# Mutating a minibinder against 6-carboxy-5,6,7,8-tetrahydropterin synthase

The target is 6-carboxy-5,6,7,8-tetrahydropterin synthase from the Bacteroidota/Chlorobiota group.

Target sequence: MKTTIAKEFKWEMSHRLPYHNGPCRNIHGHTYKMRIEISGEPDKQGMLIDYFTITKIVEPLLEKLDHCFVCDDKDIDLIEFLKKMNFKILIIPYYSTAENLAKYIIFELIPHFETFVNIERIKVRVYETDDVYAELFFEFNRN

Starting binder: SNRMGVTLVKPGAVTPDHVQKVLDVFGIKQDPEEVAAKAKELKEGESVEFEPKPDSDYPDAPLKVERKDGAYHLSIEV

Predicted structure:
């Protein structure tokens, strides 16, 4: 019997979309929320993975994201300025859209969940606001 | 192989613009008009695959579109 469990996390982060034709081209911030769903086969005690383990996997990533400016690696002038001002930054190889943040997060998490052979799928949902989110899933091939 | 995917839930969510956003996330090339049009023809439980394009991050991975439970699942092997 397949089960799904989920845990939500929040952090504060600033960004901009430098090639965007609109207000998001300016620096702005969000209280981001993400929902991480884990799906698979429970063990004999009916447990898929405990919530403490999920937190231990995710917490280092959250520490990198929280209270930082996430920068597209092509936004060179802004990166140089933020480094000069000694701000906390995270550099990623694409636009910091909610879709791409979900991509960044899920690929950071995959190696940590891959070792749990009873886990078959991870889903990451990133909210920029209470109602606006992007979502991505990754399914492991388990022979 | 593992799979990476996106689910488009709402009726009419399979538009060329939404398909293009998914293609950008996957880092692959396809004709978003053709993908959206073919996806709209799917009956529940059906799927279609699109031949991989060589100038993409996954040049050997076909794009799969499946209609299941009233939603469209776009995915690739990774």
């Amino acid at each position: 019997m397949k089960t799904t469990i989920a845990k939500e996390f929040k952090w504060e982060m600033s960004h901009r979309l430098p090639y965007h034709n609109g207000p998001c081209r300016n620096i702005h911030g969000h209280t981001y929320k993400m929902r991480i769903e884990i799906s698979g086969e429970p063990d004999k005690q009916g447990m898929l993975i405990d919530y403490f383990t999920i937190t231990k996997i995710v917490e280092p990533l959250l520490e990198k994201l929280d209270h930082c400016f996430v920068c597209d690696d092509k936004d060179i002038d802004l990166i140089e300025f933020l480094k000069k001002m000694n701000f906390k930054i995270l550099i990623i190889p694409y636009y910091s859209t909610a879709e791409n943040l979900a991509k960044y997060i899920i690929f950071e998490l995959i190696p940590h969940f891959e070792t749990f052979v009873n886990i078959e799928r991870i889903k990451v949902r990133v909210y920029e606001t209470d109602d606006v989110y992007a979502e991505l899933f990754f399914e492991f091939n388990r022979n | 192989s593992n799979r990476m995917g996106v689910t488009l839930v709402k009726p009419g969510a399979v538009t060329p613009d939404h398909v293009q956003k998914v293609l950008d996330v996957f880092g692959i090339k396809q004709d978003p008009e053709e993908v959206a049009a073919k996806a709209k023809e799917l009956k529940e439980g059906e799927s279609v695959e699109f031949e991989p394009k060589p100038d993409s991050d996954y040049p050997d991975a076909p794009l799969k579109v499946e209609r299941k439970d009233g939603a469209y699942h776009l995915s690739i092997e990774v």

All structures and effects on binding described here are computed predictions, not measurements.

1. The first round tries R3H/K21Y/F26W. Binder Arg3, in the first strand, forms a backbone hydrogen bond with target Glu139, while Lys21 and Phe26, in the first helix, graze target Glu99 and Lys103. With these mutations applied, predicted binding is greatly reduced. No reliable pose emerges, so the cause is unclear, and the starting design stays.

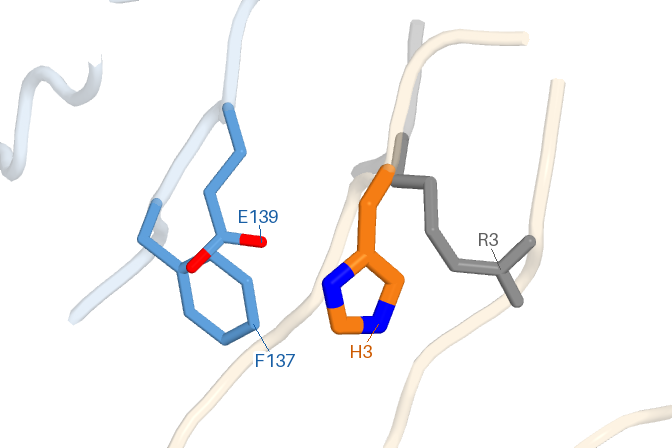
R3H beside target Phe137 and Glu139, with the old side chain gray, the new one orange and target residues blue. Here and below, any dashes link polar atoms that lie close in one sampled model; the text follows the consensus of the predictions, so the two can differ.

2. Y58F removes the hydroxyl from a binder loop residue that brushes target Phe107. The mutant is a weaker predicted hit than the starting design and is dropped. Phe58 makes no lasting target contact, but so marginal a change hardly explains the loss.

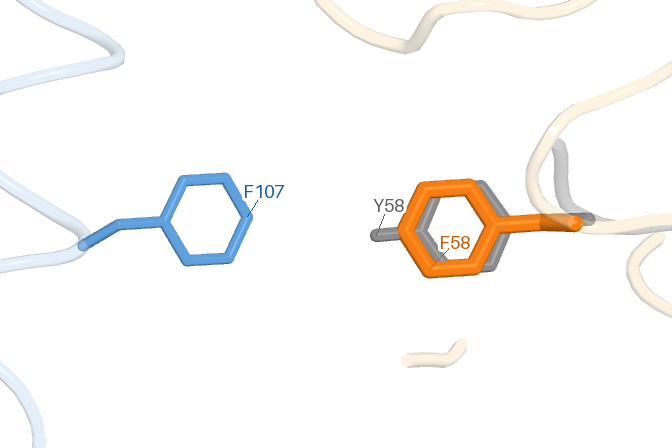
Y58F with target Phe107.

3. N2F replaces a binder loop residue that rests on target Phe138 and hydrogen-bonds to the backbone of target Asn141. With this mutation, affinity will probably decrease sharply. The complex cannot be modelled with confidence, perhaps because phenylalanine cannot supply that hydrogen bond. Asn2 stays.

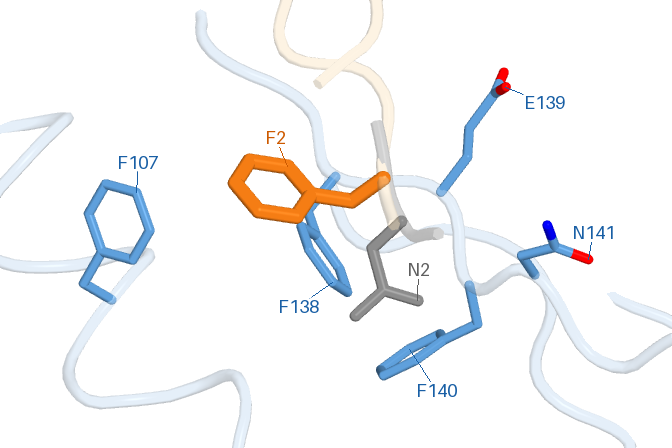
N2F near target Phe138 and Asn141.

4. Next comes G5D/T7R/V25Y. Binder Gly5 pairs with the backbone of target Phe137, which Thr7 grazes, and binder Val25 lies against target Glu99, Lys103 and Leu136. Where these mutations are made, predicted affinity falls steeply, and they are discarded. No dependable pose remains. Larger side chains may crowd the interface, but none can be blamed individually.

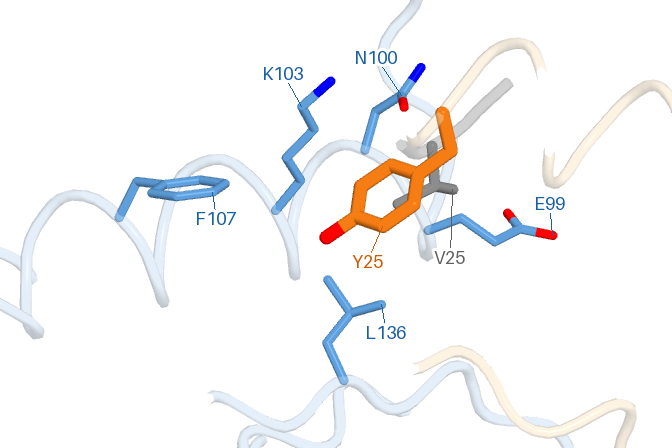
V25Y among target Glu99, Lys103 and Leu136.

5. In M4L/K21R/A71K, binder Met4 starts against target Phe107, Lys21 just reaches target Glu99, and Ala71, in the fourth strand, has no stable target contact. With these applied, binding is presumably much enhanced, and this becomes the best design so far. Leu4 touches target Phe107 and Phe138, Arg21 forms a salt bridge with target Glu99, and Lys71 remains uninvolved. Binder Thr7, Val9 and Ser75 gain contacts with target Glu135, Tyr133 and Phe137 respectively, while Val25 leaves Leu136. The salt bridge and longer strand pairing are plausible causes, though this round cannot separate the mutations.

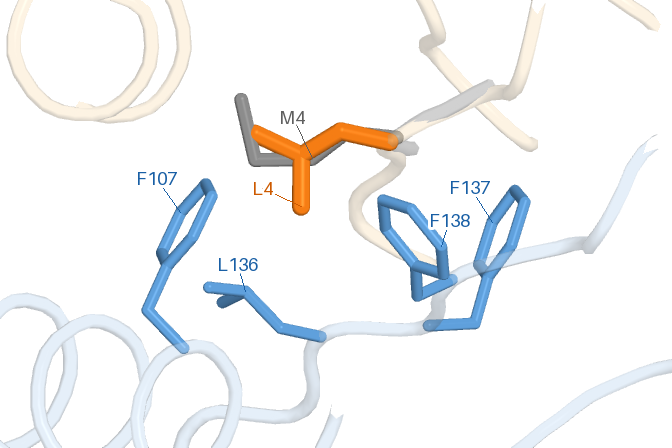
M4L beside target Phe107 and Phe138.

6. S1Q/L4Y/R21H alters binder Ser1, which skims target Asn141, along with Leu4 on the target's phenylalanines and Arg21 at target Glu99. This binder is a far weaker predicted hit than the best design so far and is set aside. Gln1 stays peripheral, Tyr4 trades target Phe138 for Leu136, and binder Val25 comes off Glu99. His21 touches target Thr97 and hydrogen-bonds to Glu99, probably a poor substitute for a charge pair.

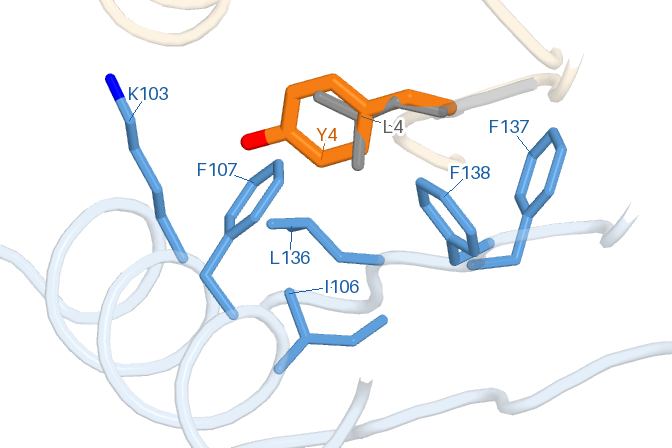
L4Y among target Phe107, Leu136 and Phe138.

7. N2F/L4F/V6I changes binder Asn2, at target Phe138 and Asn141; Leu4, on Phe107 and Phe138; and Val6, on Leu136. Affinity will probably decrease greatly, so none is kept. Both new rings meet target Phe107 and Phe138, and Ile6 stays on Leu136. However, the hydrogen bond to Asn141 disappears, and binder Val78 leaves Phe138. As in round 3, aromatic bulk seems not to replace what Asn2 provides.

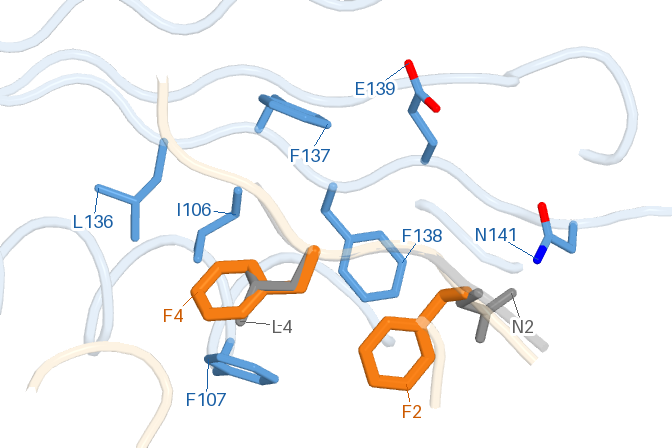
N2F/L4F near target Phe107, Phe138 and Asn141.

8. K10V changes a residue in the binder's first strand that has no consistent target contact. Where it is made, predicted affinity climbs, and the mutant becomes the best design so far. Val10 only brushes target Asp131 and Val132, but the pose shifts. Binder Arg3 gains packing and a salt bridge with target Glu139, and Leu8 settles on target Ala134. Binder Val25, Ser75 and Val78 give up packing on target Lys103, Phe137 and Phe138 respectively. Valine favors strand conformations, so the benefit may come from reseating the whole strand.

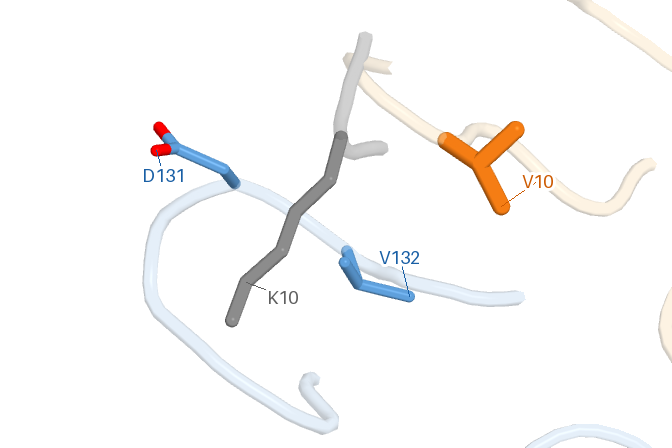
K10V near target Asp131 and Val132, with the old binder superimposed on the new pose.

9. E77Y replaces a glutamate in the binder's fourth strand that lies against target Phe137. With it applied, binding is presumably reduced, and Glu77 stays. Tyr77 still touches Phe137, but the salt bridge between binder Arg3 and target Glu139 is lost. Glu77 may help position that arginine.

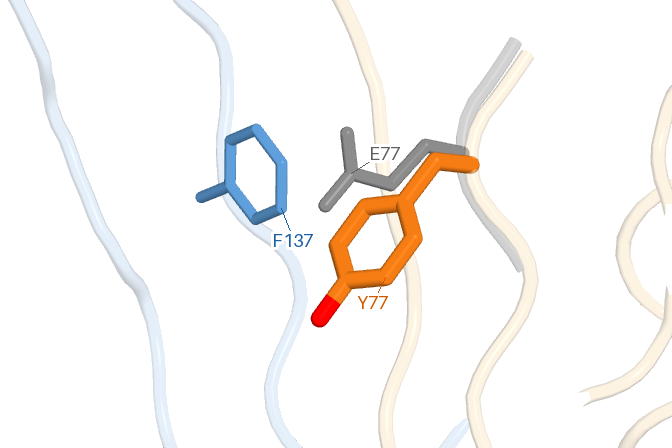
E77Y beside target Phe137.

10. R3Y/V9L/V10Y alters both ends of the binder's first strand. Arg3 touches target Phe137 and bridges to Glu139, Val9 pairs with and rests on target Tyr133, and Val10 grazes target Asp131 and Val132. The result is a much weaker predicted hit than the best design so far and is rejected. Tyr3 keeps only its backbone bond, Leu9 scarcely reaches Tyr133, and Tyr10 has no persistent contact. The pose moves, and binder Thr7, Leu8 and Pro11 lose contacts. New packing by binder Val25 and Val78 apparently cannot offset a peeling strand.

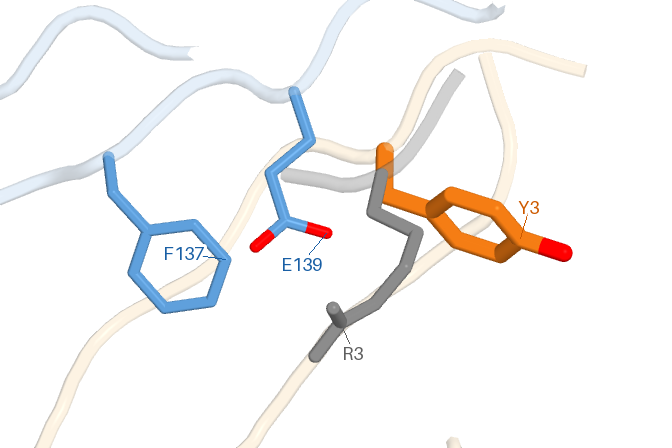
R3Y with target Phe137 and Glu139.

11. R3Y/T7L/R21E replaces binder Arg3, salt-bridged to target Glu139; Thr7, backbone-paired with Glu135; and Arg21, now bridging both Glu99 and Glu128. Affinity will probably decrease steeply, and the set is dropped. The salt bridges vanish, and Glu21 places a negative charge near target Glu99, where repulsion is likely. Leu7 lies on target Glu135 and Phe137 without the backbone bond, and in the shifted pose binder Val9 also unpairs from target Tyr133.

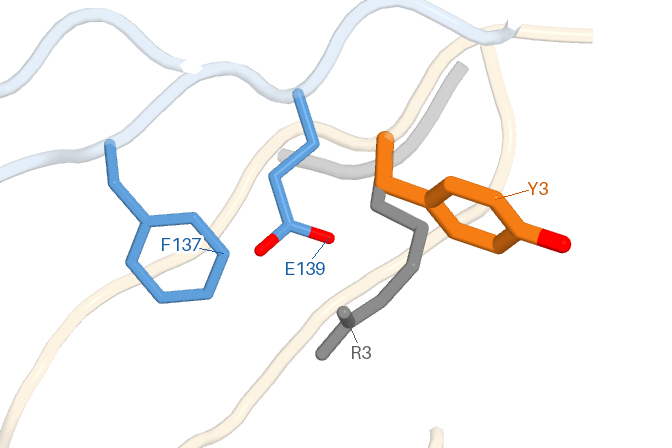
R3Y beside target Phe137 and Glu139.

12. L4M restores the binder's original residue where Leu4 meets target Phe107 and Phe138. Predicted affinity is roughly preserved, and Leu4 is retained. Met4 touches the same rings, so either aliphatic side chain seems adequate. This suggests that M4L contributed little to the gain in round 5.

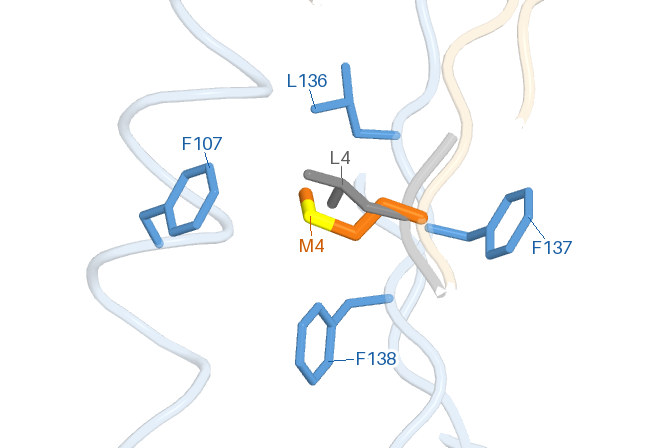
L4M against target Phe107 and Phe138.

13. S1Q/T7I/V25L changes binder Ser1, at the fringe of target Asn141; Thr7, paired with Glu135; and Val25, which touches Glu99 and bonds through its backbone to Lys103. With these applied, binding is presumably much reduced, so they are not kept. Gln1 and Ile7 retain the old contacts, while Leu25 rests on target Glu99, Lys103 and Leu136 without the hydrogen bond. Losing that bond may matter, but the contacts do not clearly explain so large a drop.

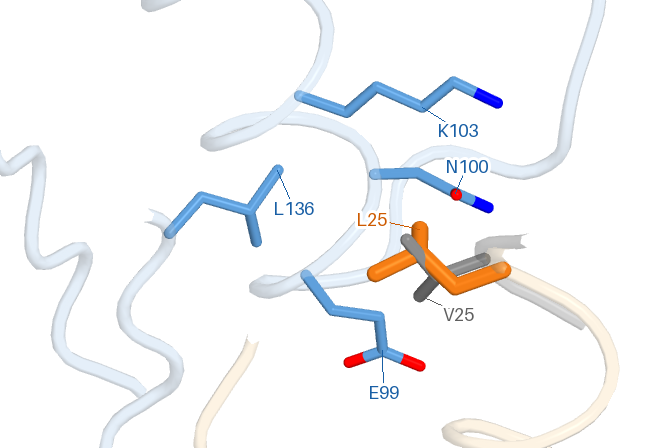
V25L among target Glu99, Lys103 and Leu136.

14. N2H/G5K/V6I revisits binder Asn2, at target Phe138 and Asn141; Gly5, paired with Phe137; and Val6, on Leu136. This is a far weaker predicted hit than the best design so far and is discarded. His2 loses the asparagine's contacts and only skims target Glu139, while Ile6 additionally reaches target Glu99. Lys5 keeps the backbone bond and lies on Phe137, which binder Glu77 leaves. Glycine may be leaving room for that neighboring strand.

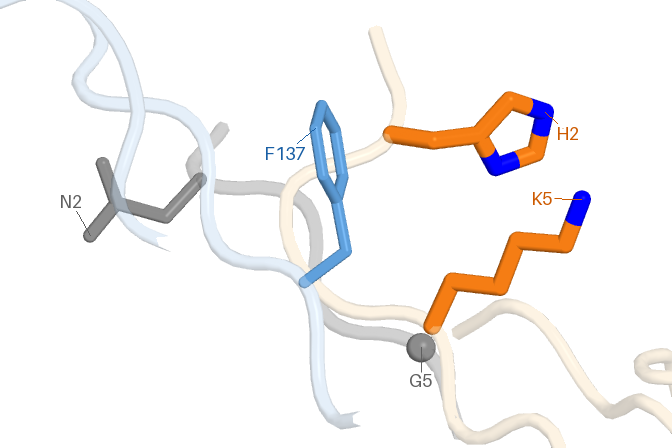
N2H/G5K with target Phe137, the old binder overlaid on the new pose.

15. R21L alone replaces the binder arginine that bridges target Glu99 and Glu128. Affinity will probably decrease sharply, so Arg21 stays. Leu21 nestles against target Thr97 and Glu99 but cannot pair with their neighborhood's negative charges. This isolated change suggests that the site needs charge complementarity, and it supports K21R as a contributor in round 5.

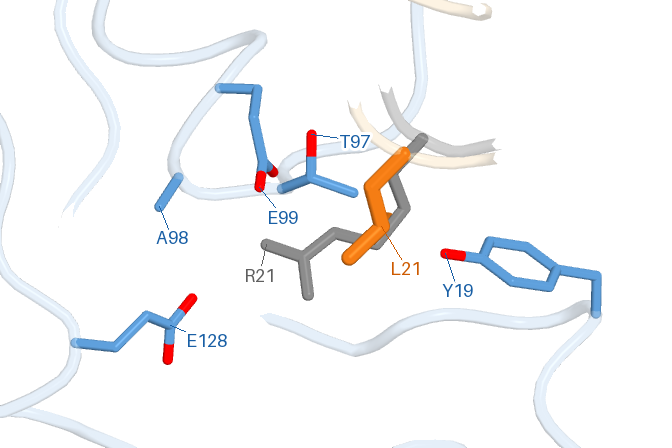
R21L near target Thr97, Glu99 and Glu128.

16. S1N/P11Y/R21V changes binder Ser1, beside target Asn141; loop residue Pro11, on Asp131 and Val132; and Arg21, at Glu99 and Glu128. Where these are made, predicted affinity falls a long way, and they are dropped. Asn1 remains marginal. Tyr11 gains a backbone bond with target Asp131 and touches Tyr133, and binder Leu8 and Val25 add packing. Val21, however, merely touches Glu99, and the missing salt bridges probably outweigh these additions.

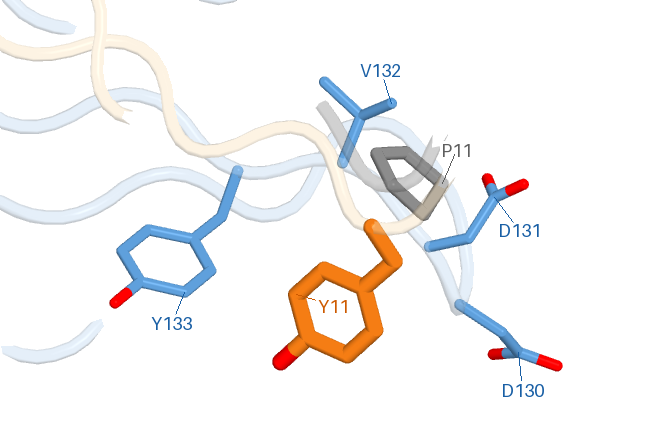
P11Y among target Asp131, Val132 and Tyr133.

17. V6L/R21D/S75Y alters binder Val6, on target Leu136; Arg21, paired with the target's glutamates; and Ser75, which now has no stable target contact. With these applied, binding is presumably reduced, and the best design so far stands. Leu6 adds target Glu99, and Tyr75 grazes Phe137. Asp21 loses the salt bridges and sits near the like-charged Glu99, but hydrogen-bonds to target Tyr19 and His20, while binder Asp17 also reaches His20. These contacts may explain why the loss is milder than with R21L.

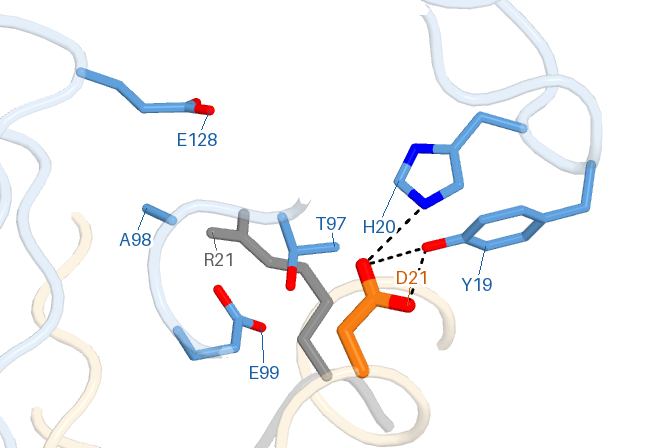
R21D near target Tyr19, His20 and Glu99.

The best design overall comes from round 8 and carries M4L/K10V/K21R/A71K. It is predicted to bind far better than the starting design, with a confidently modelled interface.

Final binder: SNRLGVTLVVPGAVTPDHVQRVLDVFGIKQDPEEVAAKAKELKEGESVEFEPKPDSDYPDAPLKVERKDGKYHLSIEV

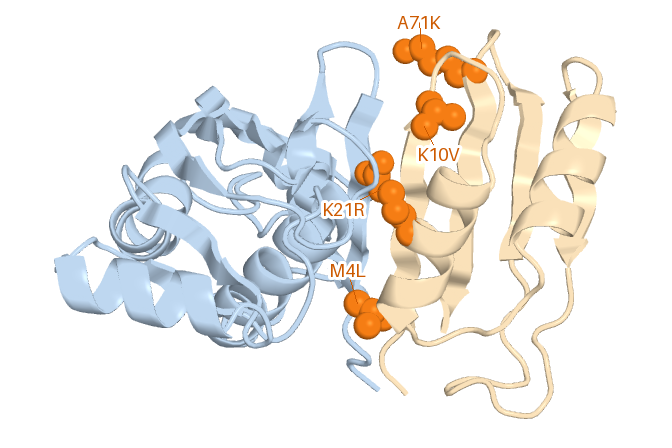
The final complex, with the target pale blue, the binder pale orange and side chains that differ from the start shown as orange spheres.

The predictions favor a binder strand that pairs along target Tyr133 to Glu139, through the backbones of binder Arg3, Gly5, Thr7 and Val9. Moderately sized hydrophobic side chains suit the adjoining surface: leucine or methionine at binder position 4 for target Phe107 and Phe138, Val6 for Leu136, Leu8 for Ala134, and Pro11 for Asp131 and Val132. Valine is preferred to lysine at position 10, apparently for how it seats the strand.

The target's acidic residues appear to want arginine, most clearly at binder position 21, facing Glu99 and Glu128, and probably at position 3, facing Glu139. The predictions also favor keeping binder Asn2 for its hydrogen bond to target Asn141, Glu77 beside target Phe137, and Tyr58 for less evident reasons. Binder Gly5 and Val25 seem best left small, although they were changed only in combinations. Avoid neutral or acidic residues at position 21, and avoid trading hydrogen bonds or salt bridges for bulk, since every design that introduces a new aromatic residue is predicted to bind less well.